The starting design was an antibody Fv against a Bacillota antibiotic biosynthesis monooxygenase.

Target: MIKVIAKSIIKDGELEKVIDLYDELVQKTRQEDGCISYDLFQDINNENILTIVEQWESEEHLETHKKTVHFTRIVPQISDKRLNSEINILTKLK

Starting design: VH: EVQLQQSGPELVKPGASVKISCKTSGYTYTNGYMYWVKQSLGKSLEWIGGNFPGNGITTYKQFFKGKATLTVDKSSSTAYMELRSLTSEDSAVYYCARPIYTAETEEVFWGQGTSVTVSS VL: DIVMTQSQKFMSTSVGDRVSVTCKSSQNVGYFVAWYQQKPGQSPKALIYSASYRASGVPDHFTGSGSGTDFTLTISNVQSADLAEYFCQQDYGNVFTFGGGTKLEIK

The two are predicted to dock like this:
């Protein structure tokens, strides 16, 4: 079981476009084999900070996810609108 | 090649229940989203509901709540739909369908359909 | 629930013609529309996903377009094998819905 925390700081003026792009990405990702959860969060203190919290059955499922058409089409468009990002890929200890 | 294989035709009496199976083959992981569709003779397609096996969430169209129960056996890669308290209104062809996402396409695969006939 | 409306239930055309099948949603669904072909006696088959992308093996004379509330499936240079019923479907919400279908007849 793999947990992913993917934080993005979005460029001023791009937030609405990024949220729209996430509509498709979130919905289709939730339908993938091995996706346990895939949820978009907004920081309560800074609306331009968006975080995806993901849970996958295995690292293999996560690697397959990165190759899907919705990922390869949408994620670059979101990346073009980021100032900064951080991704942590985690296993559960406790 | 991905195939969704459904159980055979059912002829049942009013008031009975029926349980239709849908097994996915030709795909390594079969714990992804699957949904069910009703098609009465000469009519449109009606979405019934779908399963997210990863978290156990099932969503139903309001009309089918209480009529249909969707379950999944992950160990056999088989989804099930149980229809209860059958009436003549439930006579239809029932399909399972599964969106599959690859590096090349997003595609929905359909089972061959299961005919359910409710007669006295 | 999101209602998908296909205003024309029947269309008649000839081989070589261009046909447009329309679909309107009751609310904004972005690009979350698929098109299916159902030939007589068969299961539905995917044609278009995400409003405009062809599914695997679908001939290029099928073209999907639109976003928001108005969607179109265009069949250019209609073939006799295109005799079928065509359904739009939204997958925006947690409850999917289909259009009423459009039967294409070839004369």
């Amino acid at each position: 079981m793999i947990k992913v925390i993917a934080k993005s700081i979005i460029k001023d003026g791009e937030l609405e476009k990024v949220i729209d792009l996430y509509d498709e990405l979130v919905q289709k990702t939730r339908q993938e084999d091995g996706c346990i959860s895939y949820d978009l969060f907004q920081d309560i203190n800074n609306e331009n900070i968006l975080t995806i919290v993901e849970q996958w059955e295995s690292e293999e499922h996560l690697e397959t996810h990165k190759k899907t058409v919705h990922f390869t089409r949408i994620v670059p468009q979101i990346s073009d609108k980021r100032l900064n990002s951080e991704i942590n890929i985690l296993t559960k200890l406790k | 090649e991905v195939q969704l294989q459904q159980s055979g035709p059912e002829l049942v009496k009013p008031g009975a229940s029926v349980k239709i199976s849908c097994k996915t083959s030709g795909y390594t992981y079969t714990n992804g989203y699957m949904y069910w569709v009703k098609q009465s003779l000469g009519k449109s397609l009606e979405w019934i509901g779908g399963n997210f096996p990863g978290n156990g969430i099932t969503t139903y169209k309001q009309f089918f709540k209480g009529k249909a129960t969707l379950t999944v056996d992950k160990s056999s890669s088989t989804a099930y739909m149980e229809l209860r308290s059958l009436t003549s209104e439930d006579s239809a062809v029932y399909y399972c369908a599964r969106p599959i996402y690859t590096a090349e396409t997003e595609e929905v695969f359909w089972g061959q359909g299961t005919s359910v006939t409710v007669s006295s | 629930d999101i209602v998908m409306t296909q205003s024309q239930k029947f269309m008649s055309t000839s081989v070589g013609d261009r046909v447009s099948v329309t679909c309107k949603s009751s609310q904004n669904v972005g690009y979350f529309v698929a098109w299916y072909q159902q030939k007589p006696g068969q299961s539905p088959k995917a044609l278009i996903y995400s409003a405009s992308y062809r599914a695997s093996g679908v001939p290029d004379h099928f073209t999907g377009s639109g976003s928001g509330t108005d969607f179109t499936l265009t069949i250019s240079n209609v073939q006799s094998a295109d005799l079928a019923e065509y359904f739009c479907q939204q997958d925006y919400g947690n409850v999917f819905t289909f259009g009423g279908g459009t039967k294409l007849e070839i004369k």

Its heavy chain (HC) lay across the target's Q31–I36 stretch, with CDR-H3 reaching K67–H70. Its light chain (LC) faced the helix carrying target D23, E24, Q27 and K28. Numbering is sequential along each chain, and residues without a chain label belong to the target. All structures and effects here were computed, and none was confirmed by experiment.

## Step 1

HC Y29→F / HC F52→V changed two aromatics. The CDR-H1 tyrosine had rested against D33, E60 and H61, hydrogen-bonding to E60, and the CDR-H2 phenylalanine had covered R30 and Q31. Predicted affinity decreased sharply, with no reliable pose. Losing the hydroxyl, the ring's broad coverage, or both may explain it.

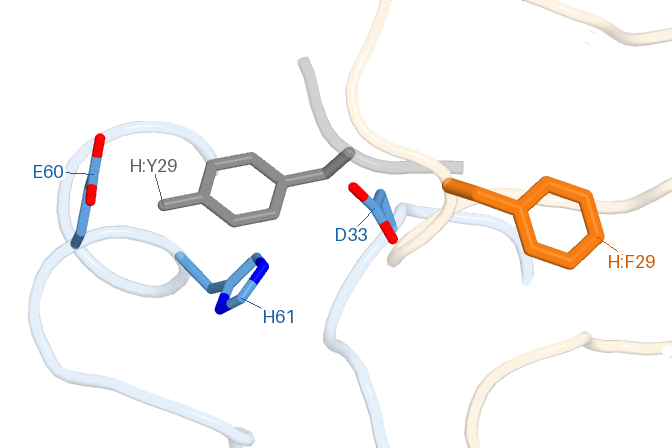
HC Y29→F overlaid on the earlier pose near D33, E60 and H61, with the old side chain gray, the new orange and target residues blue. In every panel, a dashed line is a polar contact in that particular model; the text counts only contacts that most of the models share.

## Step 2

HC Y29→K / HC Y101→Q paired the same CDR-H1 site with a CDR-H3 tyrosine that touched K28, Q31 and H70 and hydrogen-bonded to Q31. The pair was expected to hurt. The lysine retained only D33, while the glutamine lay against E32, T68 and H70. It had left K28 and Q31, suggesting that a ring spans this site better.

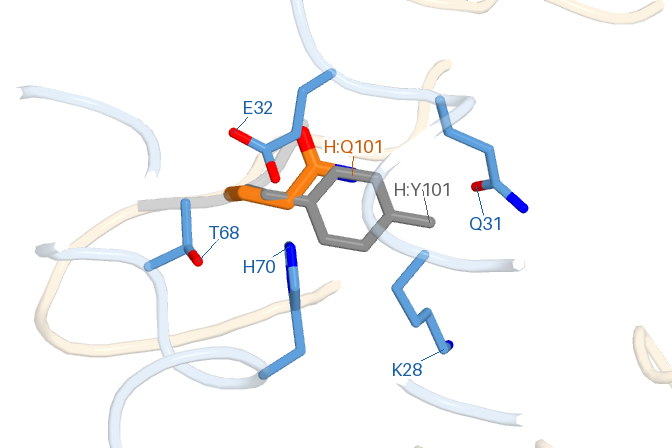
HC Y101→Q among K28, Q31, E32, T68 and H70.

## Step 3

HC N31→Q / HC Y33→N altered CDR-H1 residues whose backbones bonded to D33 and Q31, respectively; the tyrosine also leaned on Q31. The swaps were predicted to be very harmful, and the complex no longer modelled convincingly. Side-chain changes may have unsettled the backbone pairing.

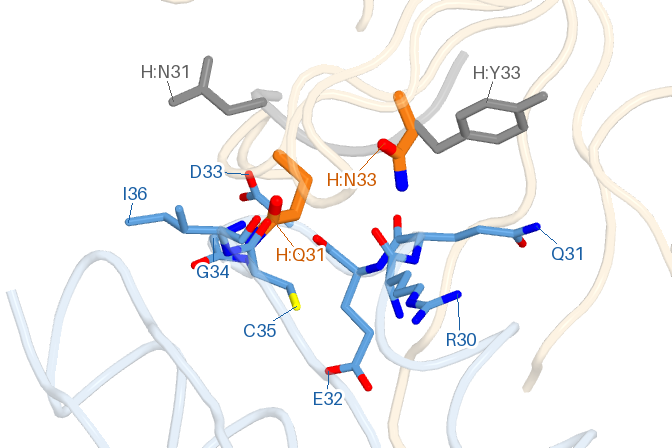
HC N31→Q / HC Y33→N overlaid on the earlier pose along R30–I36.

## Step 4

In HC G54→R / LC F32→N, the glycine had grazed C35 and I36, and the CDR-L1 phenylalanine had lain across D23, E24 and Q27. Predicted affinity decreased steeply. No dependable pose emerged, so crowding by arginine and lost helix coverage were only possible causes.

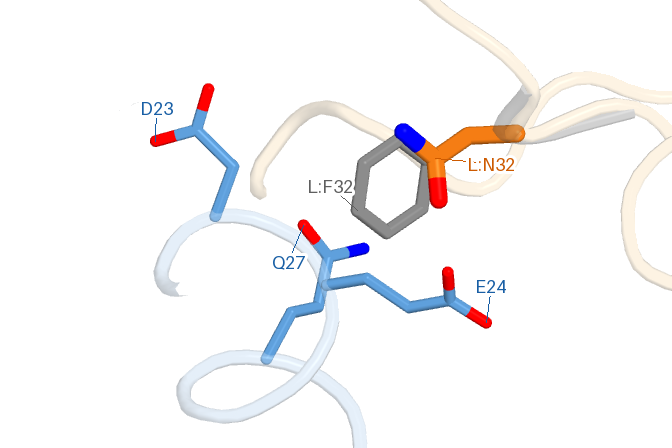
LC F32→N overlaid on the earlier pose beside D23, E24 and Q27.

## Step 5

LC F32→H / LC S50→D replaced that same ring and a CDR-L2 serine hydrogen-bonded to E24 and K28. The combination was predicted to be harmless but no improvement, and was not kept. Histidine touched only E24. Aspartate formed salt bridges with K28 and R73, perhaps offset by repulsion from nearby E24.

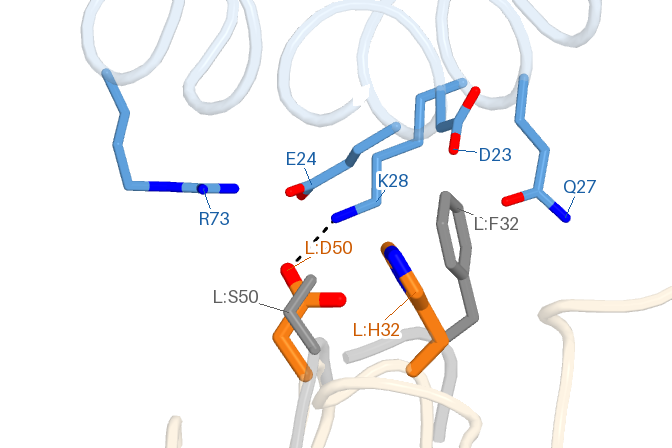
LC F32→H / LC S50→D with D23, E24, Q27, K28 and R73.

## Step 6

HC G32→V / HC A103→Y enlarged a glycine skimming Q31–D33 and an alanine resting on K67. This was expected to hurt badly. No credible pose remained, possibly because one or both sites lacked room.

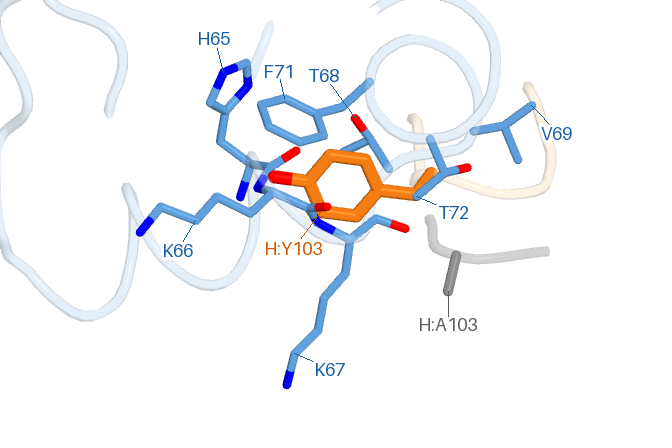
HC A103→Y overlaid on the earlier pose near K67, T68 and V69.

## Step 7

HC Y27→K / HC N55→F changed a tyrosine that brushed D33 and an asparagine bonded to the I36 backbone. Predicted affinity stayed about level, and the start remained the working design. Lysine found no lasting partner. Phenylalanine spread over R30, C35, I36 and S37, apparently trading a hydrogen bond for comparable packing.

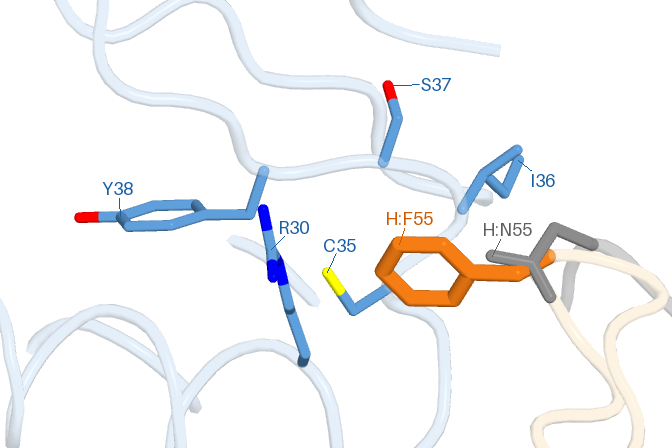
HC N55→F beside R30, C35, I36 and S37.

## Step 8

HC Y29→G / HC G32→D / HC P99→G / LC S50→Q covered four sites. The tyrosine had met D33, E60 and H61, the glycine and proline had lightly touched Q31, and the serine had bonded to E24 and K28. The set was predicted to be severely harmful and gave no trustworthy pose. New glycines might have loosened the loops, and aspartate beside E32 and D33 risked repulsion.

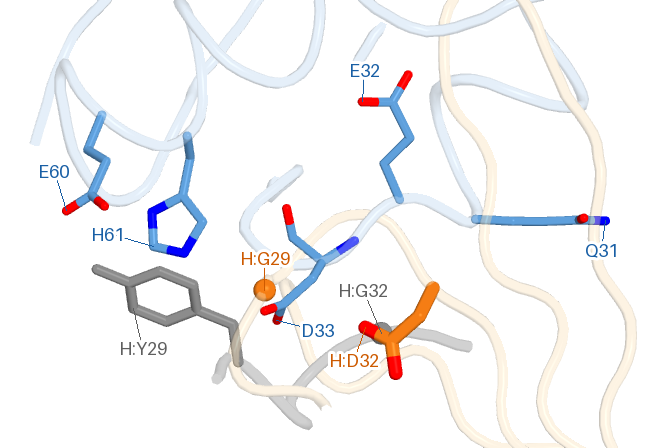
HC Y29→G / HC G32→D overlaid on the earlier pose near Q31–D33, E60 and H61.

## Step 9

HC Y27→W / HC A103→W put tryptophans where the old residues had grazed D33 and pressed on K67. Predicted affinity decreased greatly, leaving the placement uncertain. As in step 6, a large ring at HC 103 may have fitted poorly, though neither step tested it alone.

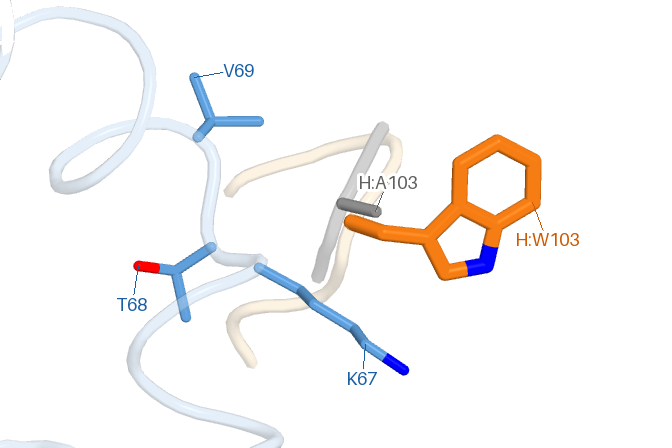
HC A103→W near K67, T68 and V69.

## Step 10

HC Y101→F / LC F32→R removed the hydroxyl from the ring against K28, Q31 and H70, and replaced the ring over D23, E24 and Q27. The pair was expected to help and became the working design. Phenylalanine lost the Q31 hydrogen bond but kept its packing and added T68. Arginine lay along E24 and bonded to Q27 and the D23 backbone, plausibly suiting this acidic helix.

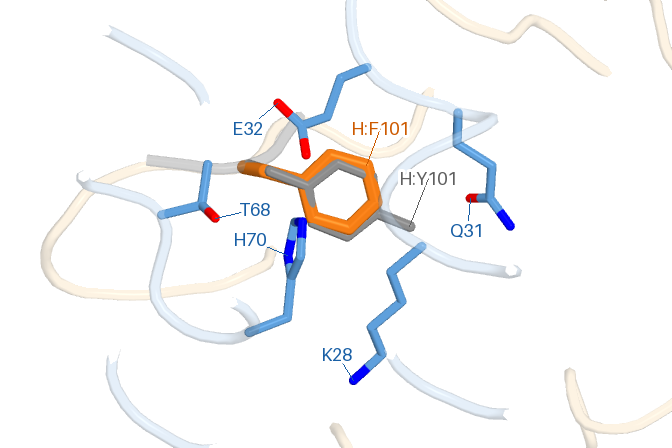
HC Y101→F among K28, Q31, E32, T68 and H70.

## Step 11

HC F101→S / LC R32→S / LC S50→D / LC Y92→W changed both new residues, the serine bonded to K28, and a CDR-L3 tyrosine whose backbone bonded to Q27. Predicted affinity decreased heavily. The pose shifted: HC S101 made backbone bonds to Q31 and D33, while CDR-H1 lost its own. LC D50 again bridged K28 and R73, and LC W92 made only slight contact. Losing the central ring may have let the binder slide.

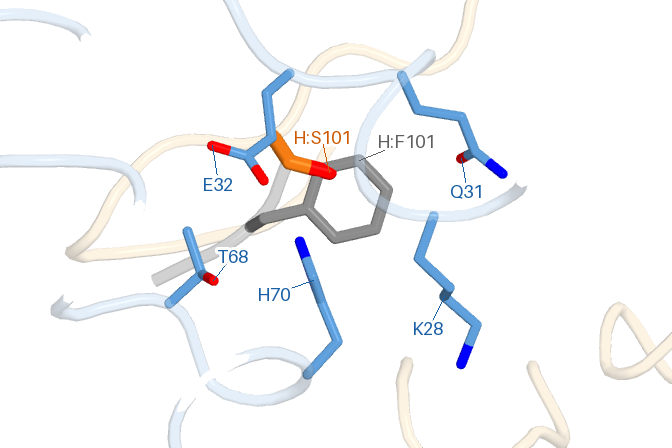
HC F101→S with K28, Q31, E32, T68 and H70.

## Step 12

HC N31→Q / LC R32→H / LC D91→P / LC Y92→H involved the asparagine's backbone bond to D33, the arginine's hold on D23, E24 and Q27, and two CDR-L3 backbone bonds to Q27. The swaps were predicted to be harmful. Proline kept its bond, but glutamine and LC H92 lost theirs, and LC H32 touched only E24. The thinner hydrogen-bond network probably contributed.

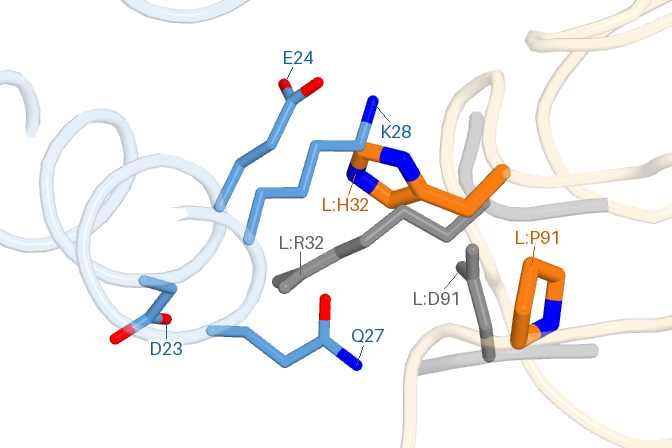
LC R32→H / LC D91→P beside D23, E24, Q27 and K28.

## Step 13

HC N31→G / HC T105→S / LC G30→K / LC R32→F revisited the same asparagine and arginine, along with a threonine grazing V69 and a CDR-L1 glycine without a regular partner. Predicted affinity increased, and all four were carried forward. Lysine formed salt bridges with D20 and D23, and the restored phenylalanine covered D23, E24 and Q27. HC G31 merely brushed D33 and G34, and the serine still grazed V69. Charge pairing was a likely contributor, though it was not isolated.

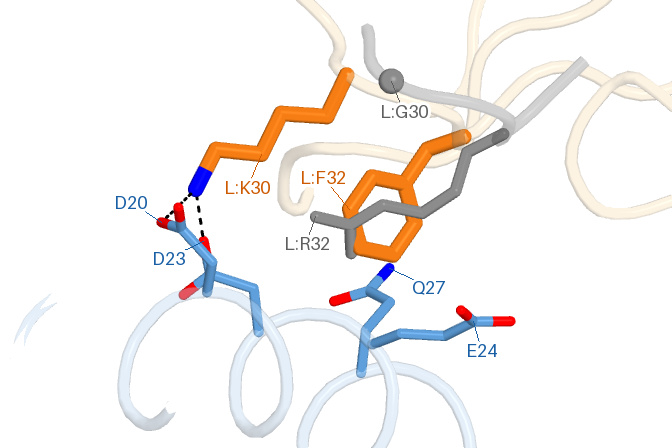
LC G30→K / LC R32→F with D20, D23, E24 and Q27.

## Step 14

LC Y53→Q / LC Y92→L replaced tyrosines that lay against R73 and just reached Q27, respectively. This was expected to hurt. Leucine gained a backbone bond to Q27, but glutamine left the target, and the LC S50–E24 bond and LC D91–K28 salt bridge disappeared. Losing the ring against arginine may have weakened this edge.

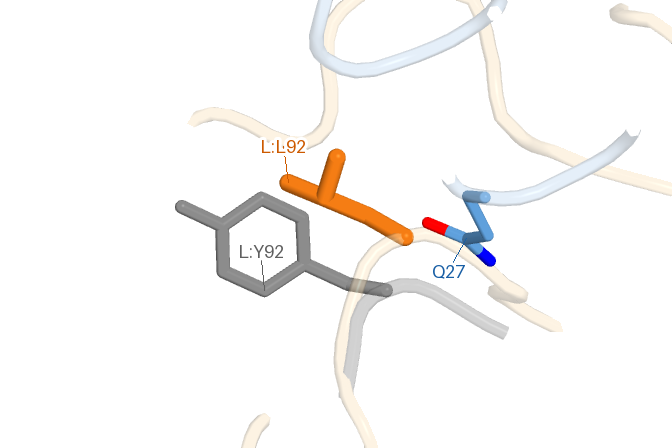
LC Y92→L beside Q27.

## Step 15

HC G32→V / LC Y92→N changed a glycine whose backbone now bonded to D33 and the tyrosine near Q27. The pair was predicted to be strongly harmful. Asparagine still only brushed Q27, whereas valine lost the D33 bond, and HC F101 left E32 and T68. Consistent with steps 6 and 8, a side chain at HC 32 seemed to disturb the close fit.

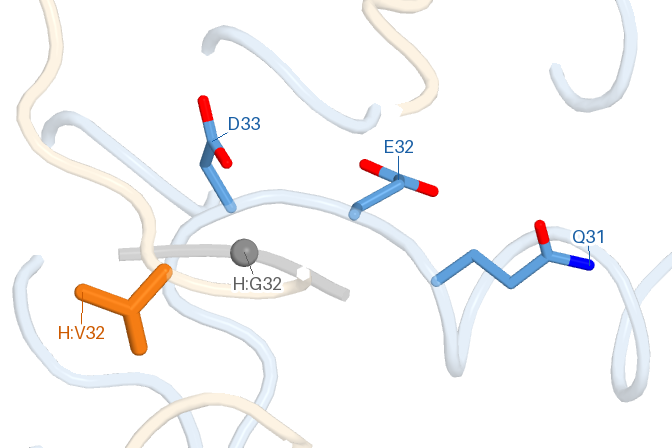
HC G32→V against Q31, E32 and D33.

## Step 16

In HC Y29→K / LC F96→Y, the tyrosine had touched D33, H61 and T64, bonding to T64, and the CDR-L3 phenylalanine had rested on Q31. The swaps were predicted to be helpful and were kept. Lysine retained D33 and the T64 bond, the new tyrosine hydrogen-bonded to Q31, and HC G31 gained a backbone bond to D33. The added bonds may explain the gain. The same lysine had appeared in step 2, so its partner swap or the changed background probably mattered.

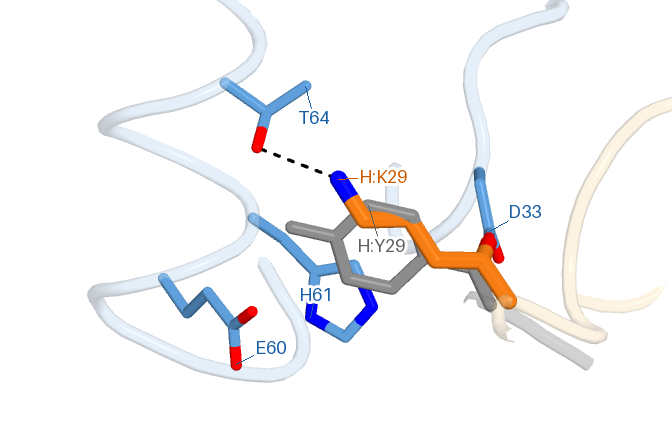
HC Y29→K near D33, E60, H61 and T64.

## What the predictions favor

The best design carried HC Y29→K / HC N31→G / HC Y101→F / HC T105→S / LC G30→K / LC F96→Y. It had a confidently modelled interface and much higher predicted affinity than the start.

Final design: VH: EVQLQQSGPELVKPGASVKISCKTSGYTKTGGYMYWVKQSLGKSLEWIGGNFPGNGITTYKQFFKGKATLTVDKSSSTAYMELRSLTSEDSAVYYCARPIFTAESEEVFWGQGTSVTVSS VL: DIVMTQSQKFMSTSVGDRVSVTCKSSQNVKYFVAWYQQKPGQSPKALIYSASYRASGVPDHFTGSGSGTDFTLTISNVQSADLAEYFCQQDYGNVYTFGGGTKLEIK

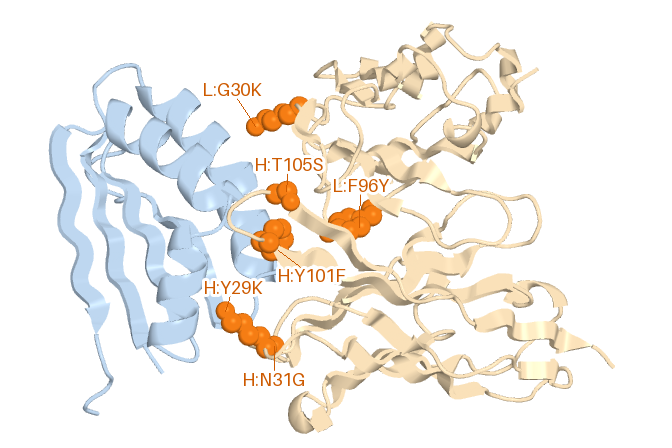
The final complex, with the target pale blue, the binder pale orange and side chains differing from the start as orange spheres.

The predictions favored a binder that surrounds target Q31, with rings at HC 33, 52 and 101 and a hydrogen-bonding tyrosine at LC 96. Target D33 was best met by close backbone contact from HC 30–32, with glycine at HC 32. The acidic helix suited lysine at LC 30 and phenylalanine or arginine at LC 32. Target K28 paired with HC E106 and LC S50, and R73 with the ring of LC Y53.

Because swaps always came in groups, the cautions are inferences. The predictions argued against adding a side chain at HC 32, putting large rings at HC 103, and replacing the interface rings at HC 33, HC 52, HC 101, LC 32 or LC 53 with smaller, non-aromatic residues.